The target is the recombination-associated protein RdgC from Betaproteobacteria.

Target sequence: MSTSFSYFEAEDRLLMIVQPGSHKLWLTRRLVQAIVRDVAAIFAKQVPGEGIPGAGSQAERIALEHQMAMNGEDLSPSDAGVSPLQFSNKAPPHASDSGTPLCTGLDAKAGKDYASIGFVIGDATLNIKLSRAGFHRLLRGVVMCGQQAGWMLQDVPPWLTQSLLGDLLGTLPTLDPEADGESEPDE

Starting minibinder: SENFTREDRSMIRAIKESIQILQIVLNRSRDPELRERAEGLIVLASYELSKYIPSGEVTNDVGGRRWIATYSYDPKTGELKVKITSEPLSPSDQ

Backbone model:
């Protein structure tokens, strides 16, 4: 299963395409906001590793899980939750013209091994169940597409937009070849 | 190991790479809080790795030192043990 997101400027909406089956649906800014804030929070609450001695907080655990999921994405094309982002100035066909329905609601659940999200479309619901790694990729794709659209999304969890390992490396002293040549720790 | 899916191999590699980056943090930082945090993240990453490979080690040769994270999961007790060490590289290791 894979998902892709494209921002359509004229409609100010995200087009989501789900494979297999080529299911298409529109996501409004309001629903994207709910995904990156509220669905992400439900997902983070179920992060594994609670009670492991020496392991970090829930915030650190979800941030590391996200980093690992993102680092693995490019080696498993069939597991990619997000295709390359694309922008189009062309409005997609109107829902009445093309059958591309508007999503009006969300239903999310998460567990230790999986996460699922239901997209409400009229009287039906499109249900997507993903591995936790796949769900990280879906959430990242939604955040990135919304940010590229210029949507000033509020309360986006830091672990979706920041690199835990990159931030840790950035706190290290700047390397100086002359200073780095000394083998002793600070004394 | 031979029975790993492509997805499994991708995740194993990603977890090992995360540990190696954390070993860089341990090698370069003198801040006790940052070092303790990096050690905790190695423990967590080792737990995730143990789901694929119950015991093993991850090494990174950084700044003339070999950093070694050794982990073992005991299925009888459910206990995970992690040991993080480093040693100077010899000329033959380079």
């Amino acid at each position: 299963m894979s998902t892709s997101f494209s921002y359509f400027e004229a409609e100010d909406r995200l087009l989501m395409i789900v494979q297999p089956g080529s299911h298409k649906l529109w996501l409004t800014r309001r629903l994207v906001q709910a995904i990156v804030r509220d669905v992400a929070a439900i997902f983070a609450k179920q992060v594994p590793g609670e009670g492991i001695p020496g392991a970090g907080s829930q915030a650190e655990r979800i941030a590391l899980e996200h980093q690992m999921a993102m680092n693995g994405e490019d080696l498993s094309p069939s597991d990619a939750g997000v295709s390359p982002l694309q922008f189009s100035n062309k409005a997609p066909p109107h829902a009445s013209d093309s059958g591309t329905p508007l999503c009006t609601g969300l239903d999310a659940k998460a567990g230790k091994d999986y996460a699922s999200i239901g997209f409400v479309i009229g009287d039906a619901t499109l249900n997507i169940k993903l591995s936790r790694a796949g769900f990280h990729r879906l959430l990242r794709g939604v955040v990135m597409c919304g940010q590229q659209a210029g949507w000033m999304l509020q309360d986006v969890p830091p672990w979706l937009t920041q690199s835990l390992l990159g931030d840790l490396l950035g706190t290290l002293p700047t390397l100086d070849p002359e200073a780095d040549g000394e083998s002793e720790p600070d004394e | 190991s031979e029975n790993f899916t492509r997805e499994d191999r991708s995740m194993i590699r990603a977890i090992k790479e995360s540990i190696q980056i954390l070993q860089i943090v341990l090698n370069r930082s003198r801040d006790p809080e940052l070092r303790e945090r990096a050690e905790g993240l190695i423990v967590l990453a080792s737990y995730e790795l143990s789901k694929y490979i119950p015991s093993g080690e991850v090494t990174n040769d950084v700044g003339g030192r070999r950093w070694i994270a050794t982990y073992s999961y005991d299925p009888k007790t459910g206990e995970l043990k992690v040991k993080i060490t480093s040693e100077p590289l010899s000329p033959s290791d380079q």

All structures and binding effects here are computed rather than measured, and may be mistaken.

## Step 1: S10R

If S10R is introduced into the binder, binding is predicted to stay about the same. In helix 1, S10 rests against target L75. Arginine instead forms a salt bridge with target E73 but also approaches target R137, so attraction and repulsion may cancel. The starting design remains the template.

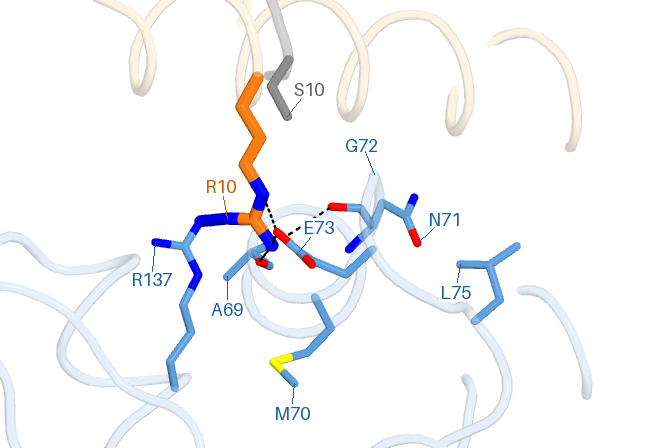
S10R near target E73, L75 and R137, with the old side chain gray, the new one orange and target residues blue. Here and below, any dashes link polar atoms that lie close in one sampled model; the text follows the consensus of the predictions, so the two can differ.

## Step 2: S10E

In this binder, S10E does not appreciably alter predicted binding. Glutamate gives up the contact with target L75 and lies near the like charge of target D79, apparently at little cost. The template keeps serine.

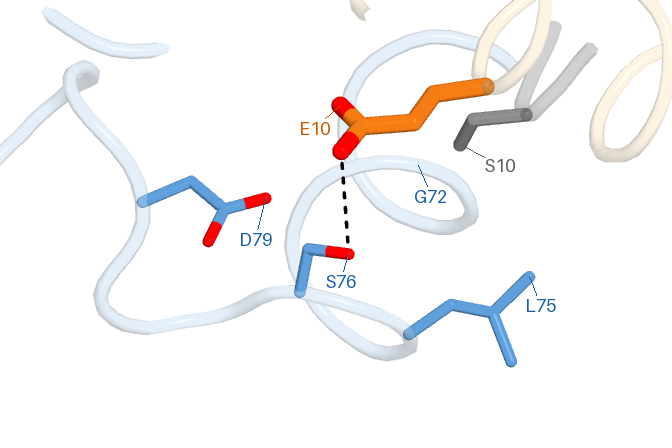
S10E with target L75 and D79.

## Step 3: S18F

In the model, S18F renders the binder far less sticky toward the target. The small helix 1 serine only grazes target L64, M68, N71 and L165. With phenylalanine the binder cannot be placed reliably, so a lack of room for the ring is only a plausible explanation. Serine stays.

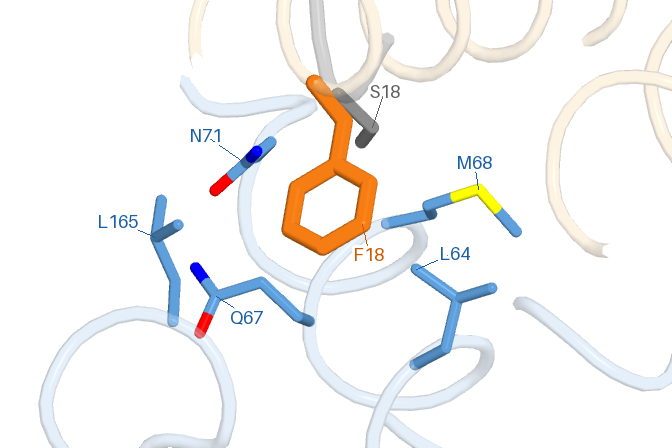
S18F among target L64, M68, N71 and L165.

## Step 4: R37Y

If R37Y is applied, binding is expected to go down sharply. R37, in helix 2, forms a salt bridge with target E60. Tyrosine touches target E60 and L168 but offers no complementary charge, and binder L41 loses contact with target L164. The replacement is dropped.

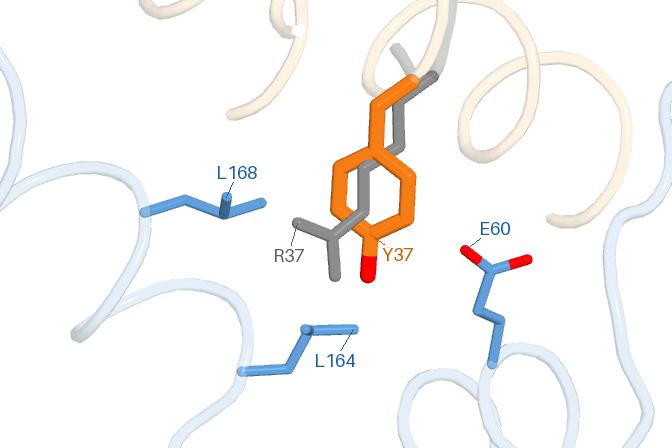
R37Y with target E60, L164 and L168.

## Step 5: R37F

Here R37F is examined, and predicted binding is greatly diminished. The ring lies against target E60, L164 and L168, yet the added hydrophobic contact does not compensate. Both aromatic results suggest that a bulky, neutral ring is a poor neighbor for the target's acidic E60. Arginine stays.

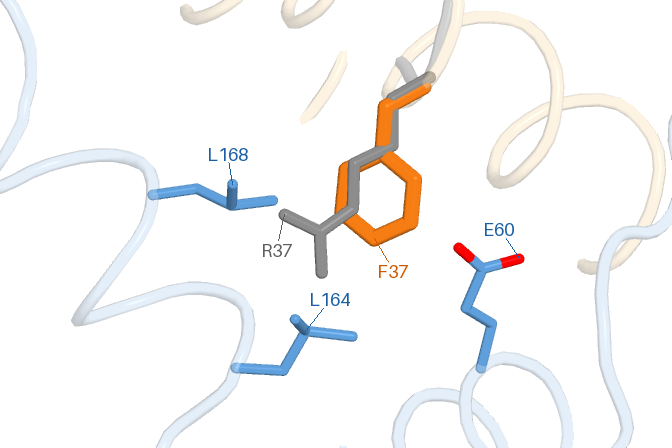
R37F with target E60, L164 and L168.

## Step 6: L22F

If L22F is introduced, modelled binding weakens greatly. L22, in helix 1, meets target L165, and phenylalanine extends to target L64 and L168 as well. These contacts do not explain the loss, though a rigid ring may fit poorly among the leucines. The template is unchanged.

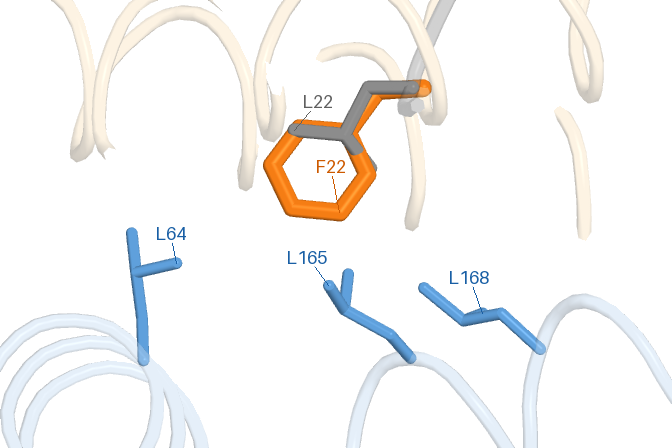
L22F among target L64, L165 and L168.

## Step 7: S10N

In this binder, S10N boosts predicted binding. The side chain's contact moves from target L75 to G72. A neutral amide may suit the exposed backbone of this glycine while avoiding the like charges that arginine and glutamate encounter. The S10N design becomes the template.

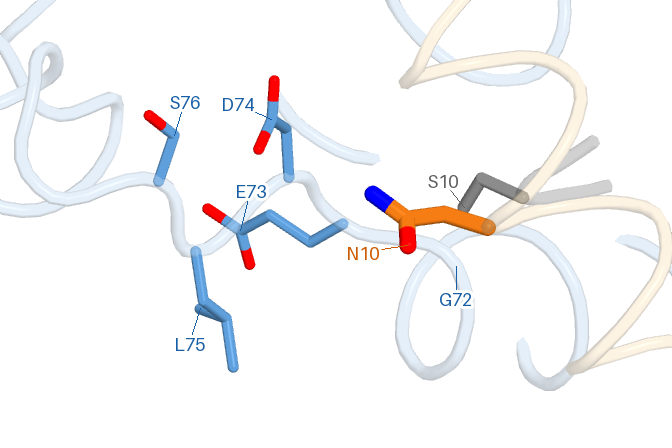
S10N beside target G72 through S76.

## Step 8: R6H

As modelled, R6H leaves the binder about as sticky as the new template. R6, in helix 1, forms a salt bridge with target D74. Histidine stays against that aspartate and hydrogen-bonds to it, which may be a fair exchange. Binder M11 loses its contact with target G72. The template keeps R6.

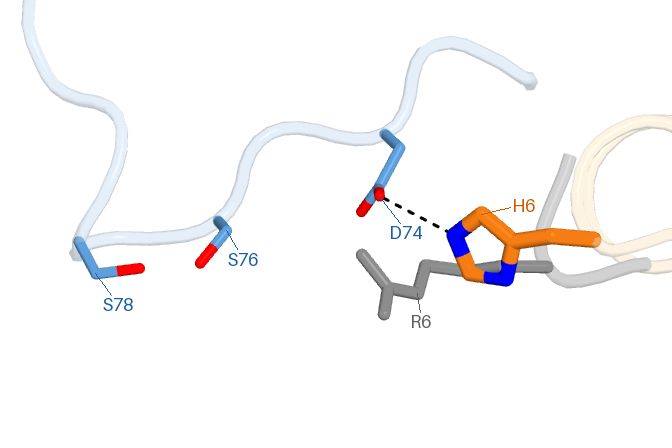
R6H with target D74, S76 and S78.

## Step 9: E7H

If E7H is applied, computed binding stays essentially flat. In the template, helix 1 residue E7 forms a salt bridge with target R137, which histidine scarcely reaches. Binder M11 again parts from target G72. Neither contact appears essential, and the replacement is not kept.

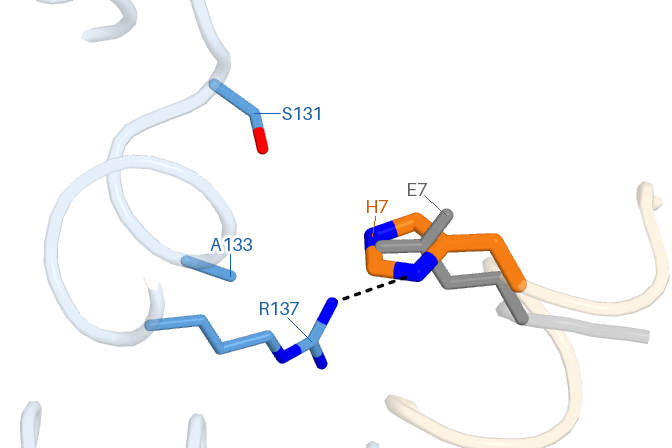
E7H with target S131, A133 and R137.

## Step 10: M11L

Here M11L is examined, and predicted binding is diminished. From helix 1, methionine spans target M68, A69, G72 and A133, whereas the shorter, branched leucine retains only M68. Since the G72 contact disappears harmlessly in the previous two steps, lost reach toward A69 and A133 is the likelier cause. Methionine stays.

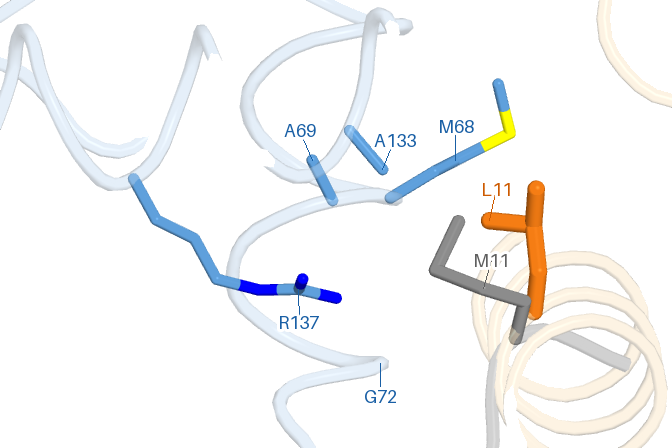
M11L among target M68, A69, G72 and A133.

## Step 11: L34I

If L34I is introduced, binding is expected to stay about the same. L34, in helix 2, only brushes target L168, T171 and L172. Isoleucine settles against target L168, as does binder V25, but this extra hydrophobic contact brings no evident benefit. The template keeps leucine.

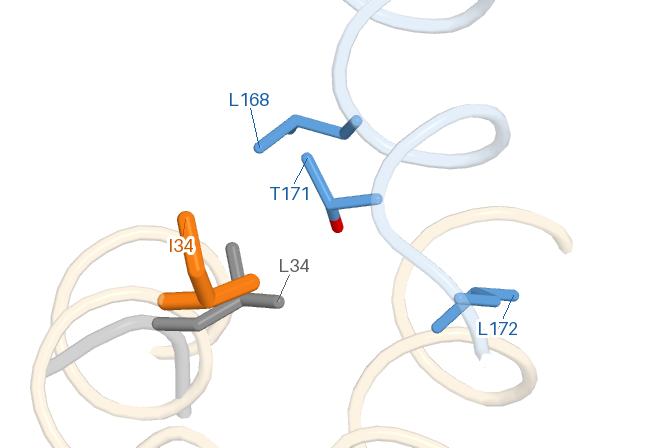
L34I with target L168, T171 and L172.

## Step 12: L41V

In this binder, L41V greatly reduces predicted binding. Both side chains reach target L64 and L164 from helix 2, but with valine the binder shifts. Binder E7 loses its salt bridge to target R137, and binder M11 leaves target A69 and G72, while new contacts form at binder V25 and V43. Leucine's extra length may set the spacing that the rest of the interface needs. It stays in the template.

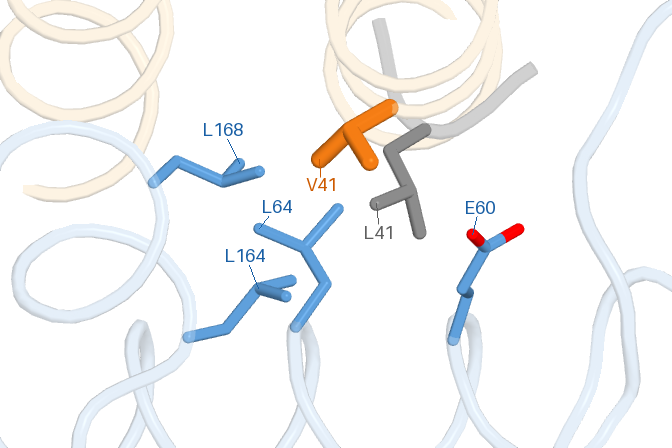
L41V among target E60, L64, L164 and L168.

## Step 13: L44F

In the model, L44F renders the binder stickier toward the target. L44, in helix 2, touches target R61 and L64. Phenylalanine keeps these partners and adds target P48, A55 and E65, suggesting that the ring fills room that leucine leaves open between the target's loop and helix.

Elsewhere, binder R6 gains a salt bridge to target D79, and binder A14 and V43 meet target M68 and G54, respectively. The template now carries S10N and L44F.

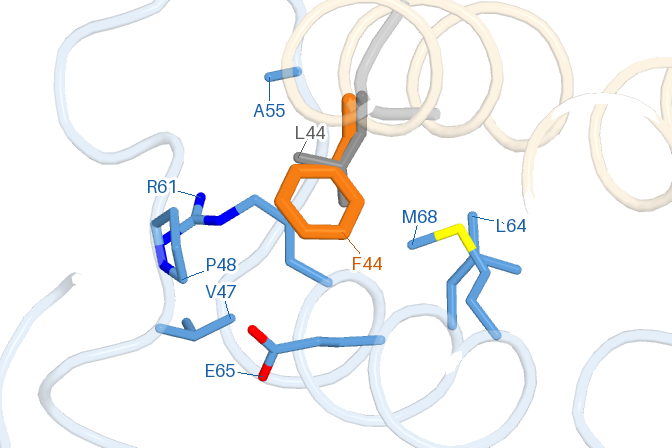
L44F among target P48, A55, R61, L64 and E65.

## Step 14: R37K

If R37K is applied, predicted binding stays roughly flat. Lysine still lies against target E60, although the salt bridge is gone. Losing that bridge therefore seems insufficient to explain the aromatic results. A flexible, positive side chain near the glutamate may be what matters. The template retains arginine.

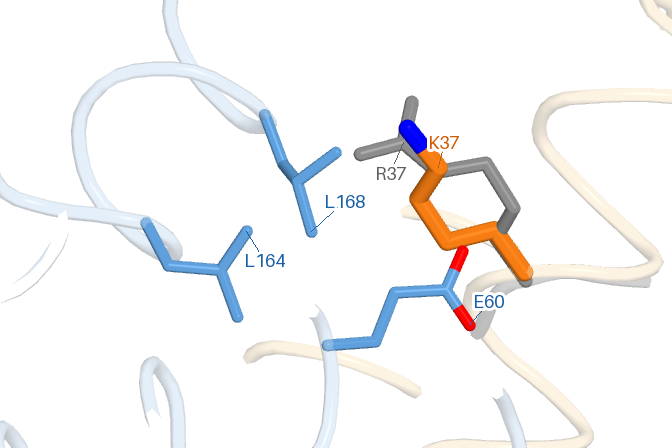
R37K with target E60, L164 and L168.

## Step 15: L80I

Here L80I is examined, and computed binding is largely unaffected. L80, in strand 3, rests on target I52, while isoleucine, which branches closer to the backbone, hardly reaches it. This contact seems to contribute little, and the replacement is set aside.

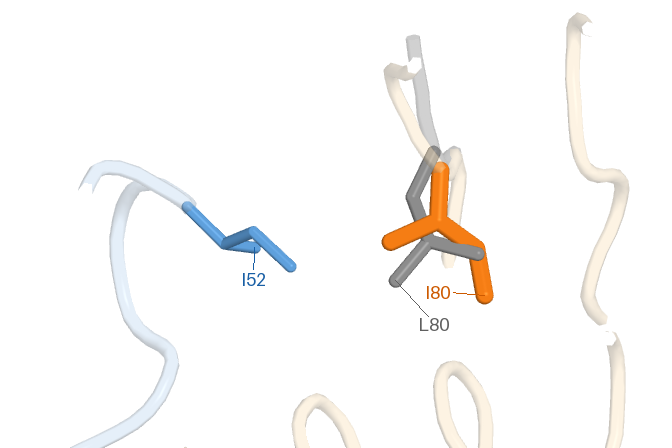
L80I beside target I52.

## Step 16: R6V

If R6V is introduced, binding is predicted to change little. Arginine forms salt bridges with target D74 and D79, whereas valine merely skims D74. Together with R6H, this suggests that these charge pairs add little, perhaps because water competes for them. The template stands.

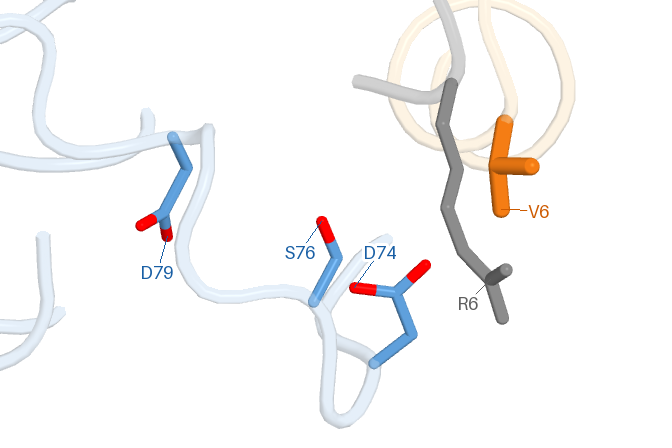
R6V with target D74, S76 and D79.

## Step 17: Y47R

In this binder, Y47R does not noticeably alter modelled binding. The helix 2 tyrosine covers target loop residues P48, G49 and I52. Arginine keeps only I52, so broad aromatic coverage here appears optional. Tyrosine is retained.

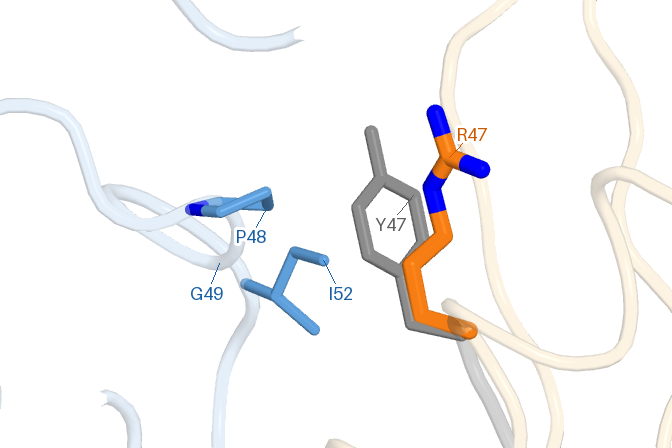
Y47R with target P48, G49 and I52.

## Step 18: V43T

By prediction, V43T makes the binder scarcely more or less sticky. Valine and threonine have similar shapes, and both meet target G54 and A55 from helix 2. The loop seems to tolerate the hydroxyl without rewarding it. Valine stays.

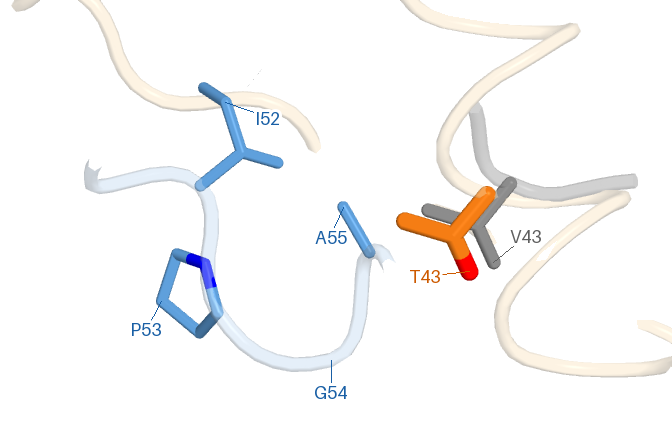
V43T beside target I52, P53, G54 and A55.

## The resulting design

The best design carries S10N and L44F. It is predicted to bind far better than the start, and its interface is modelled with confidence.

Final sequence: SENFTREDRNMIRAIKESIQILQIVLNRSRDPELRERAEGLIVFASYELSKYIPSGEVTNDVGGRRWIATYSYDPKTGELKVKITSEPLSPSDQ

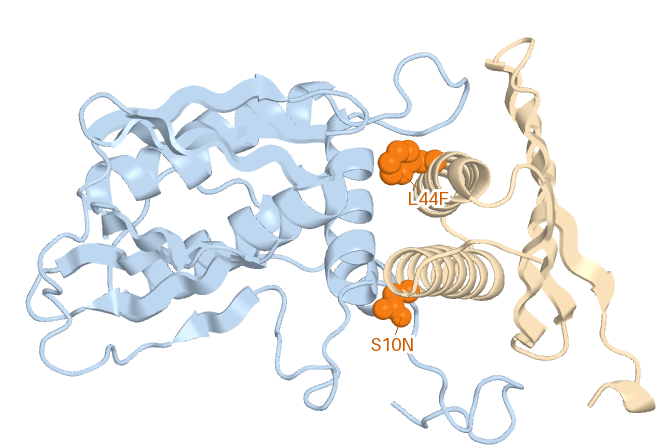
The final complex, with the target pale blue, the binder pale orange and the side chains changed by S10N and L44F as orange spheres.

## What the target wants

The predictions favor two binder helices laid across the hydrophobic surface around target L64, M68, L164 and L165, with side chains matched closely in size. On the binder, that means a long, flexible methionine at 11, leucines at 22 and 41, and a small residue at 18. Phenylalanine is favored at 44, where it reaches both the target's P48 loop and its R61 helix. Binder I21, I24, V25 and R28 extend the interface along the target's leucine-rich stretch from L165 to L175, but their preferences are untested.

Among polar positions, the predictions favor asparagine at binder position 10, beside target G72, and arginine or lysine at 37, beside target E60. Binder positions 6, 7, 34, 43, 47 and 80 tolerate the replacements tried without gaining from them. The changes to avoid are aromatic rings at 18, 22 or 37 and shorter side chains at 11 or 41, all of which lower predicted binding, even where new contacts appear.